Side chains at the interface of a minibinder and ribonuclease VapC

The target was VapC, a bacterial ribonuclease from a family best known as the toxins of toxin–antitoxin systems. Its sequence was: MVAARYLLDTNVLSEPIRPQPNAALMRRLDAHQERIATASIVIHELTYGLERLPPSRKRRLIEAYLDELLASSLRVFPYDTEAARWHARERARLERAGLTPSYRGAEIAAIARTRNLVLVTANVADFQQISGLEIESWLQE

The starting design was a minibinder of 66 residues: SEAEELLAIARRIFAEHGLAGVEVTITEMGFPWARRSSPSGEPTDDELEAQAEATREVMRRARARR

Predicted starting complex, target first:
Amino acid sequence: MVAARYLLDTNVLSEPIRPQPNAALMRRLDAHQERIATASIVIHELTYGLERLPPSRKRRLIEAYLDELLASSLRVFPYDTEAARWHARERARLERAGLTPSYRGAEIAAIARTRNLVLVTANVADFQQISGLEIESWLQE
Amino acid sequence: SEAEELLAIARRIFAEHGLAGVEVTITEMGFPWARRSSPSGEPTDDELEAQAEATREVMRRARARR
Repeated sequence: MVAARYLLDTNVLSEPIRPQPNAALMRRLDAHQERIATASIVIHELTYGLERLPPSRKRRLIEAYLDELLASSLRVFPYDTEAARWHARERARLERAGLTPSYRGAEIAAIARTRNLVLVTANVADFQQISGLEIESWLQE
Repeated sequence: SEAEELLAIARRIFAEHGLAGVEVTITEMGFPWARRSSPSGEPTDDELEAQAEATREVMRRARARR
């Protein structure tokens, strides 16, 4: 078993079930499969999104995907005490500097930062304020 | 091989839904995903059902072989 290196946000983890998945992103998911992980907050977002949908074939696909992901060996990291303490300190630092990080992504960034993982996201600019965070976009080779 | 068996299962499921020409890829962990070549970009009901069935069947079988 190899150590996790990449922490995937909700959009990246959802790519396989999009109508037309990005080819470069799919190749990266396959190439790095044994080193990917996600966060419990991502599972929250996927589950919430699923529960809001009315019965439909699209809902059934998303449900199948989420069920099988959760049954797999995919590592899911919690928003633990270390991440929460780091997050609180970073939030205070940014507020003193007159900045406000994106509320949506703050927990996943804290998890990535405290576990020394590379955050994989299409929204690189949303995280540029965060000191020491490694970020990659897999939308291109 | 295991990978060939899982791919054959996935391809059969898509074929049963009238989609024999759809390219299917299966990751090392047995997660199936399909690249669609639809001009419209929107999946049909048959494509959605086939993908849901393939996801459950292929990934379940991959876990059972461990």

The site on VapC spanned several helices and their adjoining loops. It offered nonpolar surface at Pro16, Ile17, Met26, Leu61, Ala64, Tyr65 and Leu69, and a loop running from Arg18 to Pro21. Its charges included a basic group at Arg57, Lys58 and Arg60, and acidic pairs at Asp30 and Glu34 and at Asp67 and Glu68.

All structures and effects on binding were computed, not measured, with each outcome reflecting how a structure prediction model scored the interface. Each round made one or more substitutions in the incumbent, the best binder up to that point.

Round 1 changed tryptophan 33 to tyrosine in the binder's second strand, and the variant ranked better, becoming the incumbent. Trp33 had rested against the target's Met26, whereas the smaller, more polar tyrosine ring made no consistent contact with VapC. The contacts did not explain the gain.

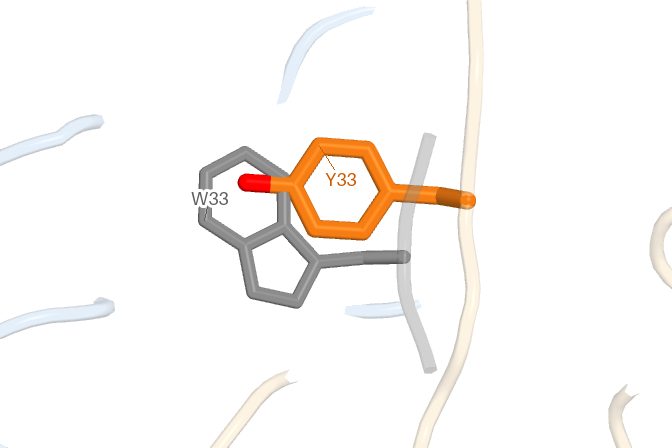
Tryptophan 33 (gray) to tyrosine (orange), with the old binder laid onto the new pose and no target residue (blue in other close-ups) near enough to draw. In every panel, a dashed line is a polar contact in that particular model; a bond that most other predictions lack is treated as absent in the text.

Round 2 changed glutamine 51 to histidine in the second helix, and computed binding stayed about level. Both side chains lay against the target's Leu61, and the histidine ring also reached Ile17. Elsewhere, binder Glu28 met target Gln33. The added contacts brought no clear benefit, and Gln51 stayed.

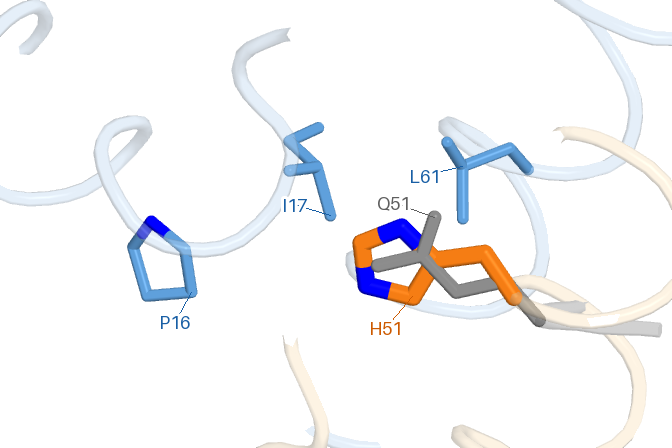
Glutamine 51 to histidine, with target Pro16, Ile17 and Leu61.

Round 3 combined arginine 35 to histidine, in a loop, with alanine 52 to proline, in the second helix. The pair ranked far worse and was dropped. Arg35 had no regular partner at this stage, while Ala52 had sat against the target's Leu61; the variant could not be placed reliably. Proline lacks the amide hydrogen that a helix relies on and may have distorted this one, but the two substitutions were not separated.

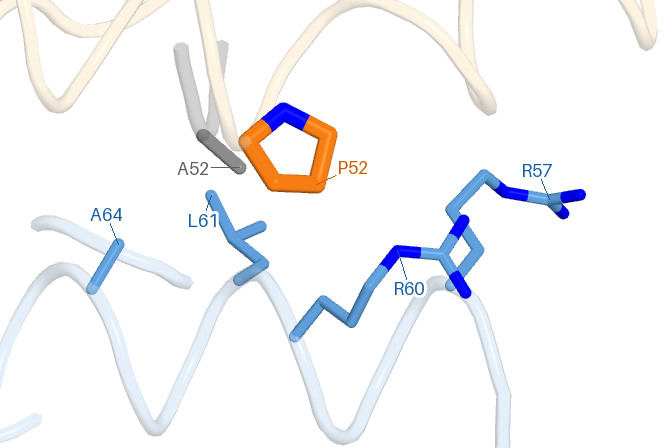
Alanine 52 to proline, with target Arg57, Arg60, Leu61 and Ala64.

In round 4, arginine 56 to lysine in the second helix decreased predicted affinity. Arg56 had lain against the target's Ala64 and Asp67 and formed salt bridges with Asp67 and Glu68. Lysine kept only the Ala64 contact, although binder Glu28 again met target Gln33. Positive charge alone seemed insufficient, perhaps because lysine lacks the reach and breadth of arginine's guanidinium group. Arg56 was retained.

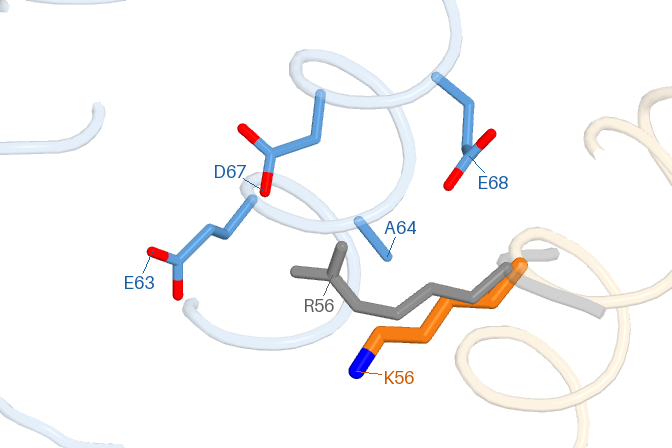
Arginine 56 to lysine, with target Glu63, Ala64, Asp67 and Glu68.

Round 5 changed phenylalanine 31 to aspartate in the second strand, and computed binding went down sharply. The phenyl ring had nestled against the target's Pro16 and Tyr65, and with aspartate there was no dependable model of the complex. A short carboxylate probably could neither cover this nonpolar surface nor repay the cost of shedding water beside it. The incumbent stood.

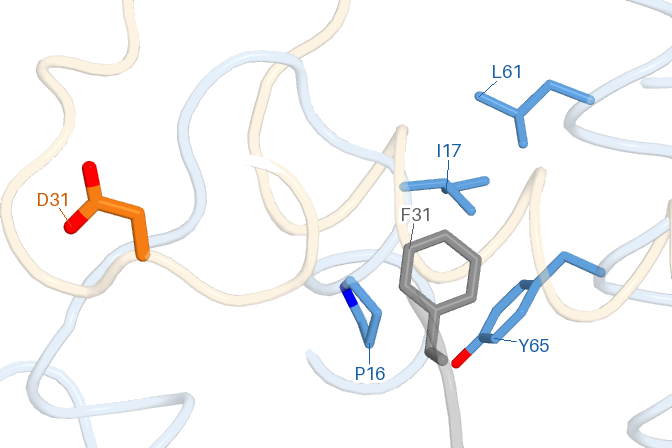
Phenylalanine 31 to aspartate, laid onto the earlier design's pose, with target Pro16, Ile17, Leu61 and Tyr65.

Round 6, glutamate 28 to asparagine in a binder loop, was far inferior by the score. Glu28 had touched the target's Asp30 and made a backbone hydrogen bond to it, while the variant's position on VapC was uncertain. Asparagine could in principle make the same backbone bond, so the contacts left this loss unexplained. Glu28 stayed.

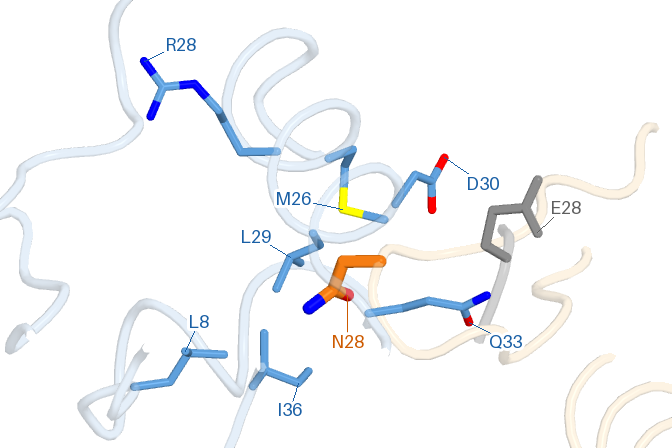
Glutamate 28 to asparagine, laid onto the earlier design's pose, with target residues including Met26, Leu29, Asp30 and Gln33.

Round 7 changed proline 43 to phenylalanine in the loop before the second helix, and predicted affinity increased. Proline had touched only the target's Pro19, whereas phenylalanine spread across Ile17, Arg18, Pro19 and Leu61. Binder Leu48 also gained contact with target Leu61, and binder Glu28 with target Gln33. The larger ring plausibly filled nonpolar space between the target's loop and helix. Phe43 joined Tyr33 in the incumbent.

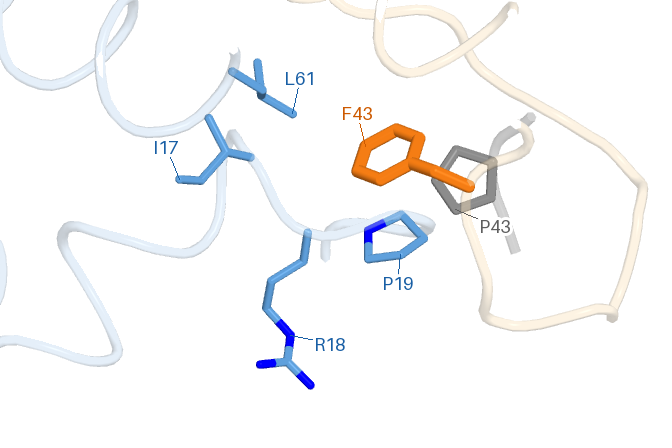
Proline 43 to phenylalanine, with target Ile17, Arg18, Pro19 and Leu61.

In round 8, glutamate 28 to arginine ranked about the same as the incumbent. Arginine preserved the backbone hydrogen bond to the target's Asp30 and the contacts with Asp30 and Gln33. It also removed a negative charge from beside Asp30 and formed a salt bridge with Glu34. Better charge matching did not improve the ranking here, and the substitution was not kept.

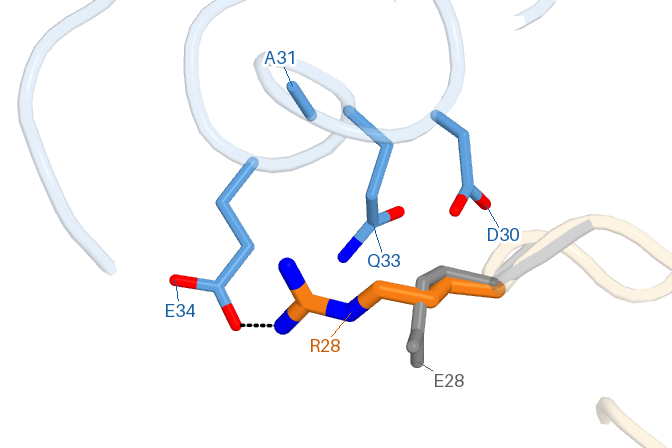
Glutamate 28 to arginine, with target Asp30, Ala31, Gln33 and Glu34.

Round 9 paired methionine 29 to arginine, in a loop, with alanine 52 to glutamate, and predicted affinity decreased steeply. Met29 had leaned on the target's Leu69 and Ala52 on its Leu61, but the variant found no convincing placement. Both substitutions put a charge where a nonpolar side chain had met a leucine, so either or both could have been responsible. Neither was carried forward.

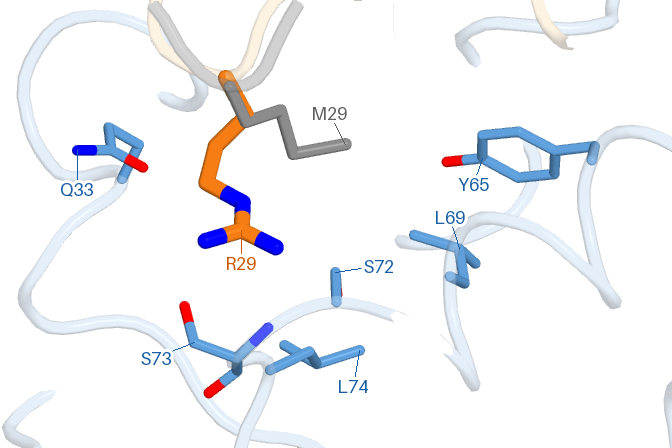
Methionine 29 to arginine, laid onto the earlier design's pose, with target residues including Gln33, Tyr65, Leu69 and Ser72.

Round 10 tried glutamine 51 to histidine with Phe43 now present, and it ranked worse. As before, histidine added the target's Ile17 to the existing Leu61 contact. Binder Phe31 traded target Ile17 for Leu69, and binder Met29 gained target Gln33 and Ile36. Crowding of rings around Ile17 was one possible reason, though the contacts did not establish it. Gln51 remained.

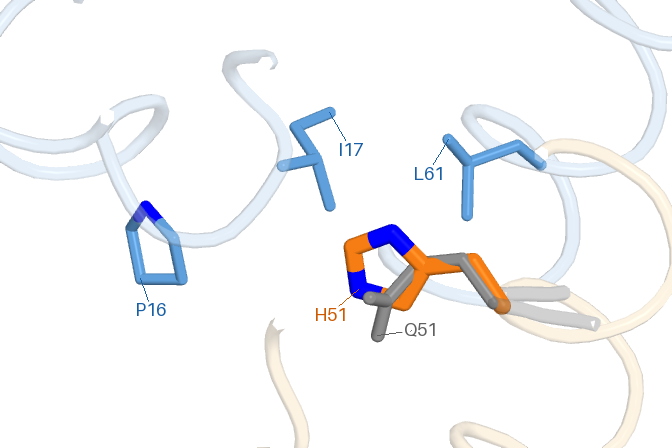
Glutamine 51 to histidine, beside target Pro16, Ile17 and Leu61.

Round 11 made two loop substitutions, glutamate 28 to arginine and arginine 36 to serine. The result was far superior by the score and became the incumbent. Arg28 kept the backbone bond to the target's Asp30, bridged to Glu34 and hydrogen-bonded to the backbones of Asp30 and Ala31. Arg36 had bonded to the backbone of target Pro19; Ser36 sat against that proline and used its own backbone to bond with the Pro19 backbone and with Gln20.

Elsewhere, binder Met29 gained target Gln33, while binder Ser38 and Glu49 lost their links to target Gln20 and Arg60, respectively. Since Arg28 alone had made little difference to the same incumbent, the gain pointed to Ser36, by itself or together with Arg28. A small side chain may have let the binder's loop fit the target's more closely.

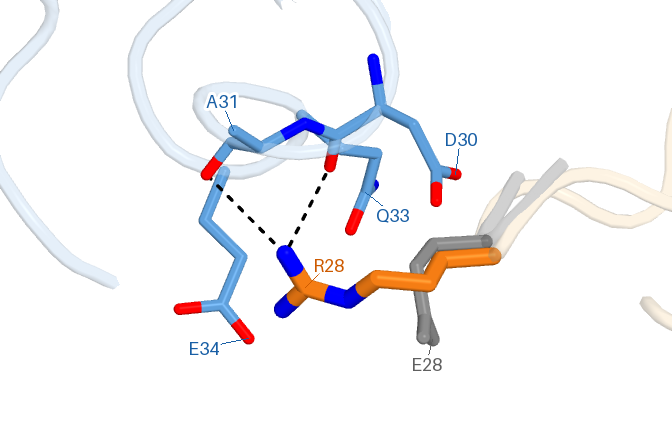
Glutamate 28 to arginine, beside target Asp30, Ala31, Gln33 and Glu34.

Round 12 combined arginine 28 to glutamate with tyrosine 33 to phenylalanine, and computed binding went down. Glutamate gave up the salt bridge to the target's Glu34 and the bonds to the Asp30 and Ala31 backbones, and again placed like charges together. Tyr33 had by now settled against target Pro21 and Met26, whereas phenylalanine reached only Met26. Either loss could have mattered, and both substitutions were discarded.

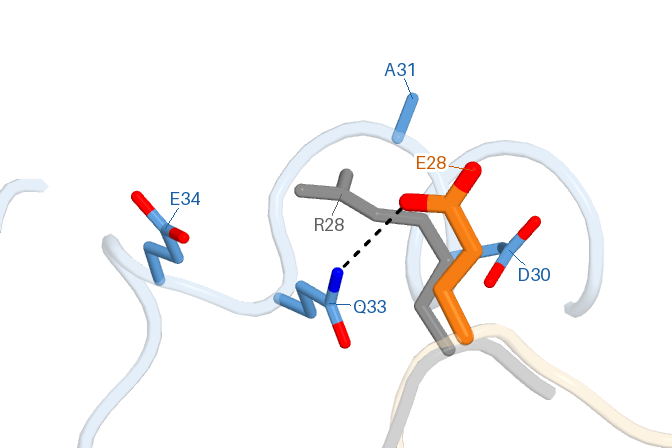
Arginine 28 to glutamate, with target Asp30, Ala31, Gln33 and Glu34.

In round 13, arginine 56 to alanine ranked far worse. Arg56 had contacted the target's Ala64 and formed a salt bridge with Asp67, and without it the predicted complex was unreliable. Taken with the milder loss for lysine, this suggested that both length and positive charge mattered opposite this acidic patch. The incumbent was unchanged.

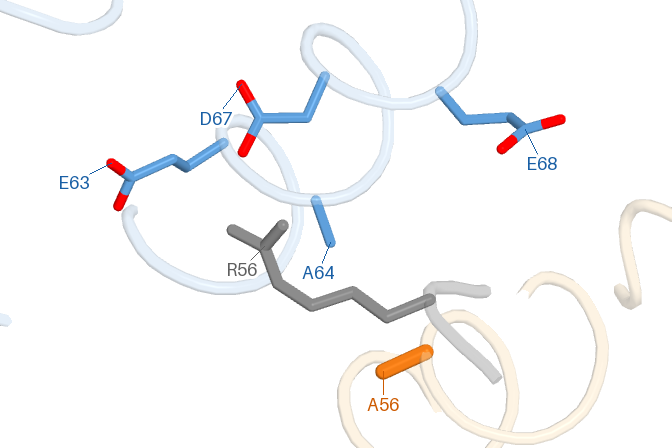
Arginine 56 to alanine, with target Glu63, Ala64, Asp67 and Glu68.

Round 14 changed arginine 35 to asparagine, and predicted affinity decreased greatly. In this incumbent, Arg35 lay along the target's Gln20 and Pro21 and hydrogen-bonded to the Pro21 backbone. Asparagine touched only Gln20 and was probably too short to make that bond. Binder Glu49 regained its salt bridge with target Arg60, but the variant was set aside.

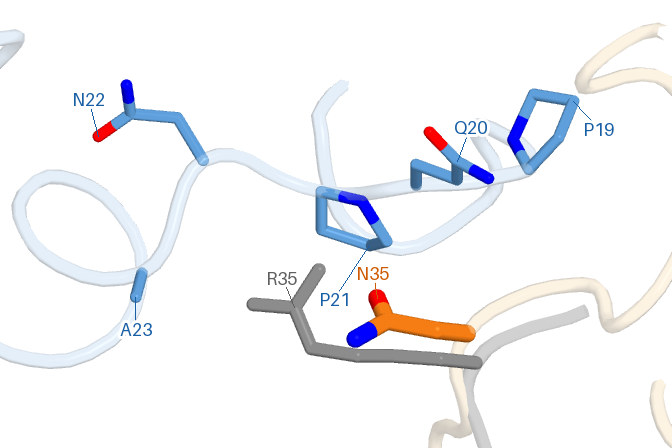
Arginine 35 to asparagine, with target Pro19, Gln20, Pro21, Asn22 and Ala23.

Round 15 tried glutamine 51 to histidine with Arg28 and Ser36 now present, and computed binding went up. Old and new side chains alike contacted only the target's Leu61. Elsewhere, binder Arg28 and Glu49 gained salt bridges with target Asp30 and Arg60, respectively, binder Tyr33 reached target Pro16, and binder Phe43 left target Ile17. His51 was carried forward. The same substitution had now been neutral, unfavorable and favorable, so its value appeared to depend on the surrounding interface.

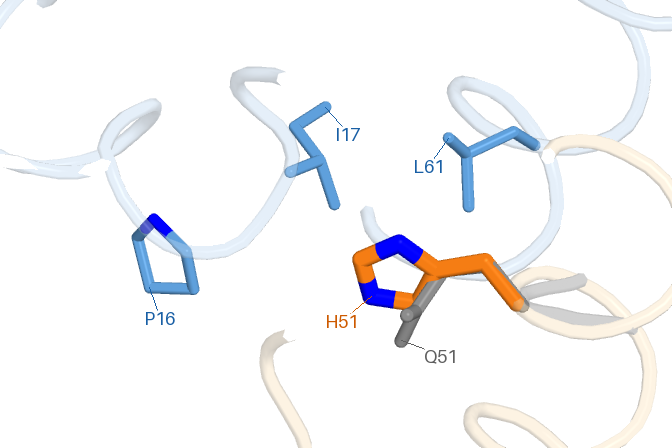
Glutamine 51 to histidine, near target Pro16, Ile17 and Leu61.

Round 16, arginine 35 to isoleucine, was far inferior by the score. Arginine's hydrogen bonds to the target's Gln20 and the Pro21 backbone disappeared, and isoleucine only grazed Pro16 and Ile17. Nearby binder residues found new contacts, but Arg28 lost its bonds to the target's backbone. As with asparagine, the likely shortcoming was the absence of a long hydrogen-bond donor. Arg35 stayed.

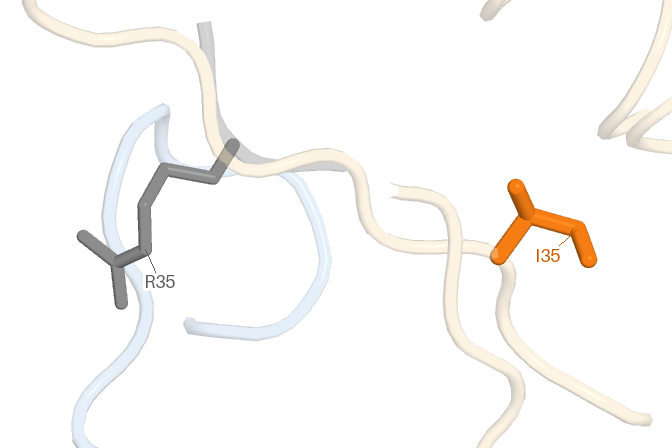
Arginine 35 to isoleucine, with the old binder laid onto the new pose and no target residue near enough to draw.

Round 17 changed phenylalanine 43 to arginine, and the variant ranked far worse. The ring had covered the target's Arg18, Pro19 and Leu61. Arginine kept Pro19 and hydrogen-bonded to the backbones of Ile17 and Arg18, but lost Leu61. Proline had also missed Leu61, which supported the inference that spanning the nonpolar surface mattered more here than adding polar bonds. Phe43 was retained.

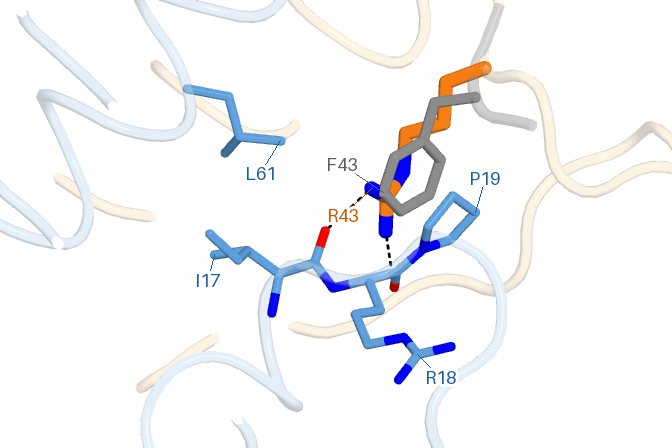
Phenylalanine 43 to arginine, with target Ile17, Arg18, Pro19 and Leu61.

Round 18 paired phenylalanine 31 to arginine with leucine 48 to aspartate, in the second helix, and computed binding went far down. Phe31 had rested on the target's Leu69, and Leu48 against its Arg57, Lys58 and Leu61. No trustworthy arrangement emerged for the variant, which was dropped. Lost nonpolar packing was a likely cause, though the share of each substitution was unknown.

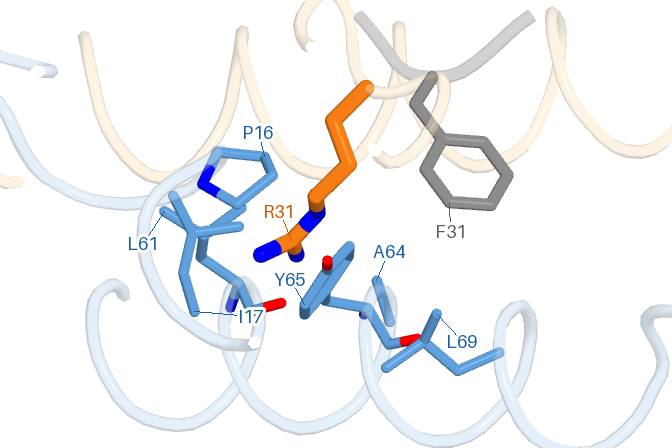
Phenylalanine 31 to arginine, laid onto the earlier design's pose, with target residues including Pro16, Ile17, Tyr65 and Leu69.

Round 19 combined isoleucine 26 to valine, in the first strand, with aspartate 45 to glutamate, in the second helix. Predicted affinity increased, and both were kept. Neither residue at position 26 consistently touched VapC. Glu45 still lay against the target's Arg57 but lacked aspartate's salt bridge, and binder Glu49 lost its bridge to target Arg60. Binder Met59 gained target Tyr65 and Leu69. That added packing may have helped, but neither substitution could be credited alone.

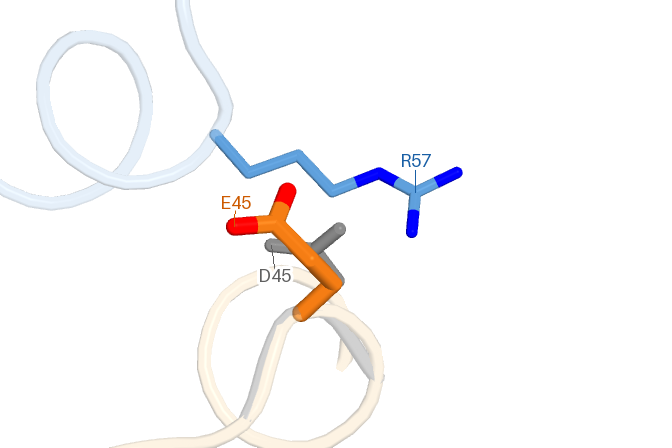
Aspartate 45 to glutamate, with target Arg57.

The round 19 design was the best overall and ranked far better than the start. It carried Val26, Arg28, Tyr33, Ser36, Phe43, Glu45 and His51, and its sequence was: SEAEELLAIARRIFAEHGLAGVEVTVTRMGFPYARSSSPSGEFTEDELEAHAEATREVMRRARARR

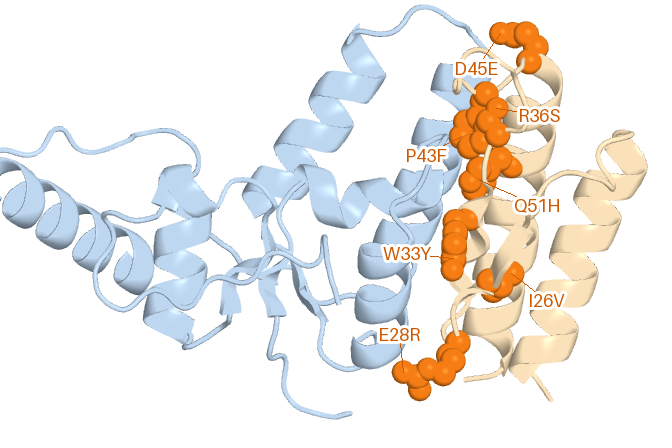
The whole final complex, with the target pale blue, the binder pale orange and the side chains that differ from the start as orange spheres.

The predictions favored a binder with nonpolar side chains over VapC's nonpolar surface. Aromatic rings suited binder position 31, against target Tyr65 and Leu69, and position 43, between target Pro19 and Leu61. Binder Leu48, Ala52 and Met59 extended this face, although none was tested alone. Tyrosine was preferred to tryptophan at 33, while histidine at 51 helped only once Arg28 and Ser36 were present.

Around that face, the predictions favored arginine at 35, donating hydrogen bonds to the target's loop, and a small serine at 36, accompanied by arginine at 28 near target Asp30. They also favored arginine at 56, near target Asp67 and Glu68, even though its salt bridges were absent from the final model. The choices to avoid, by these predictions, were charges in place of the rings at 31 and 43, shorter replacements for Arg35 or Arg56, asparagine at 28 and, less certainly, proline in the second helix or charges at 29, 48 and 52.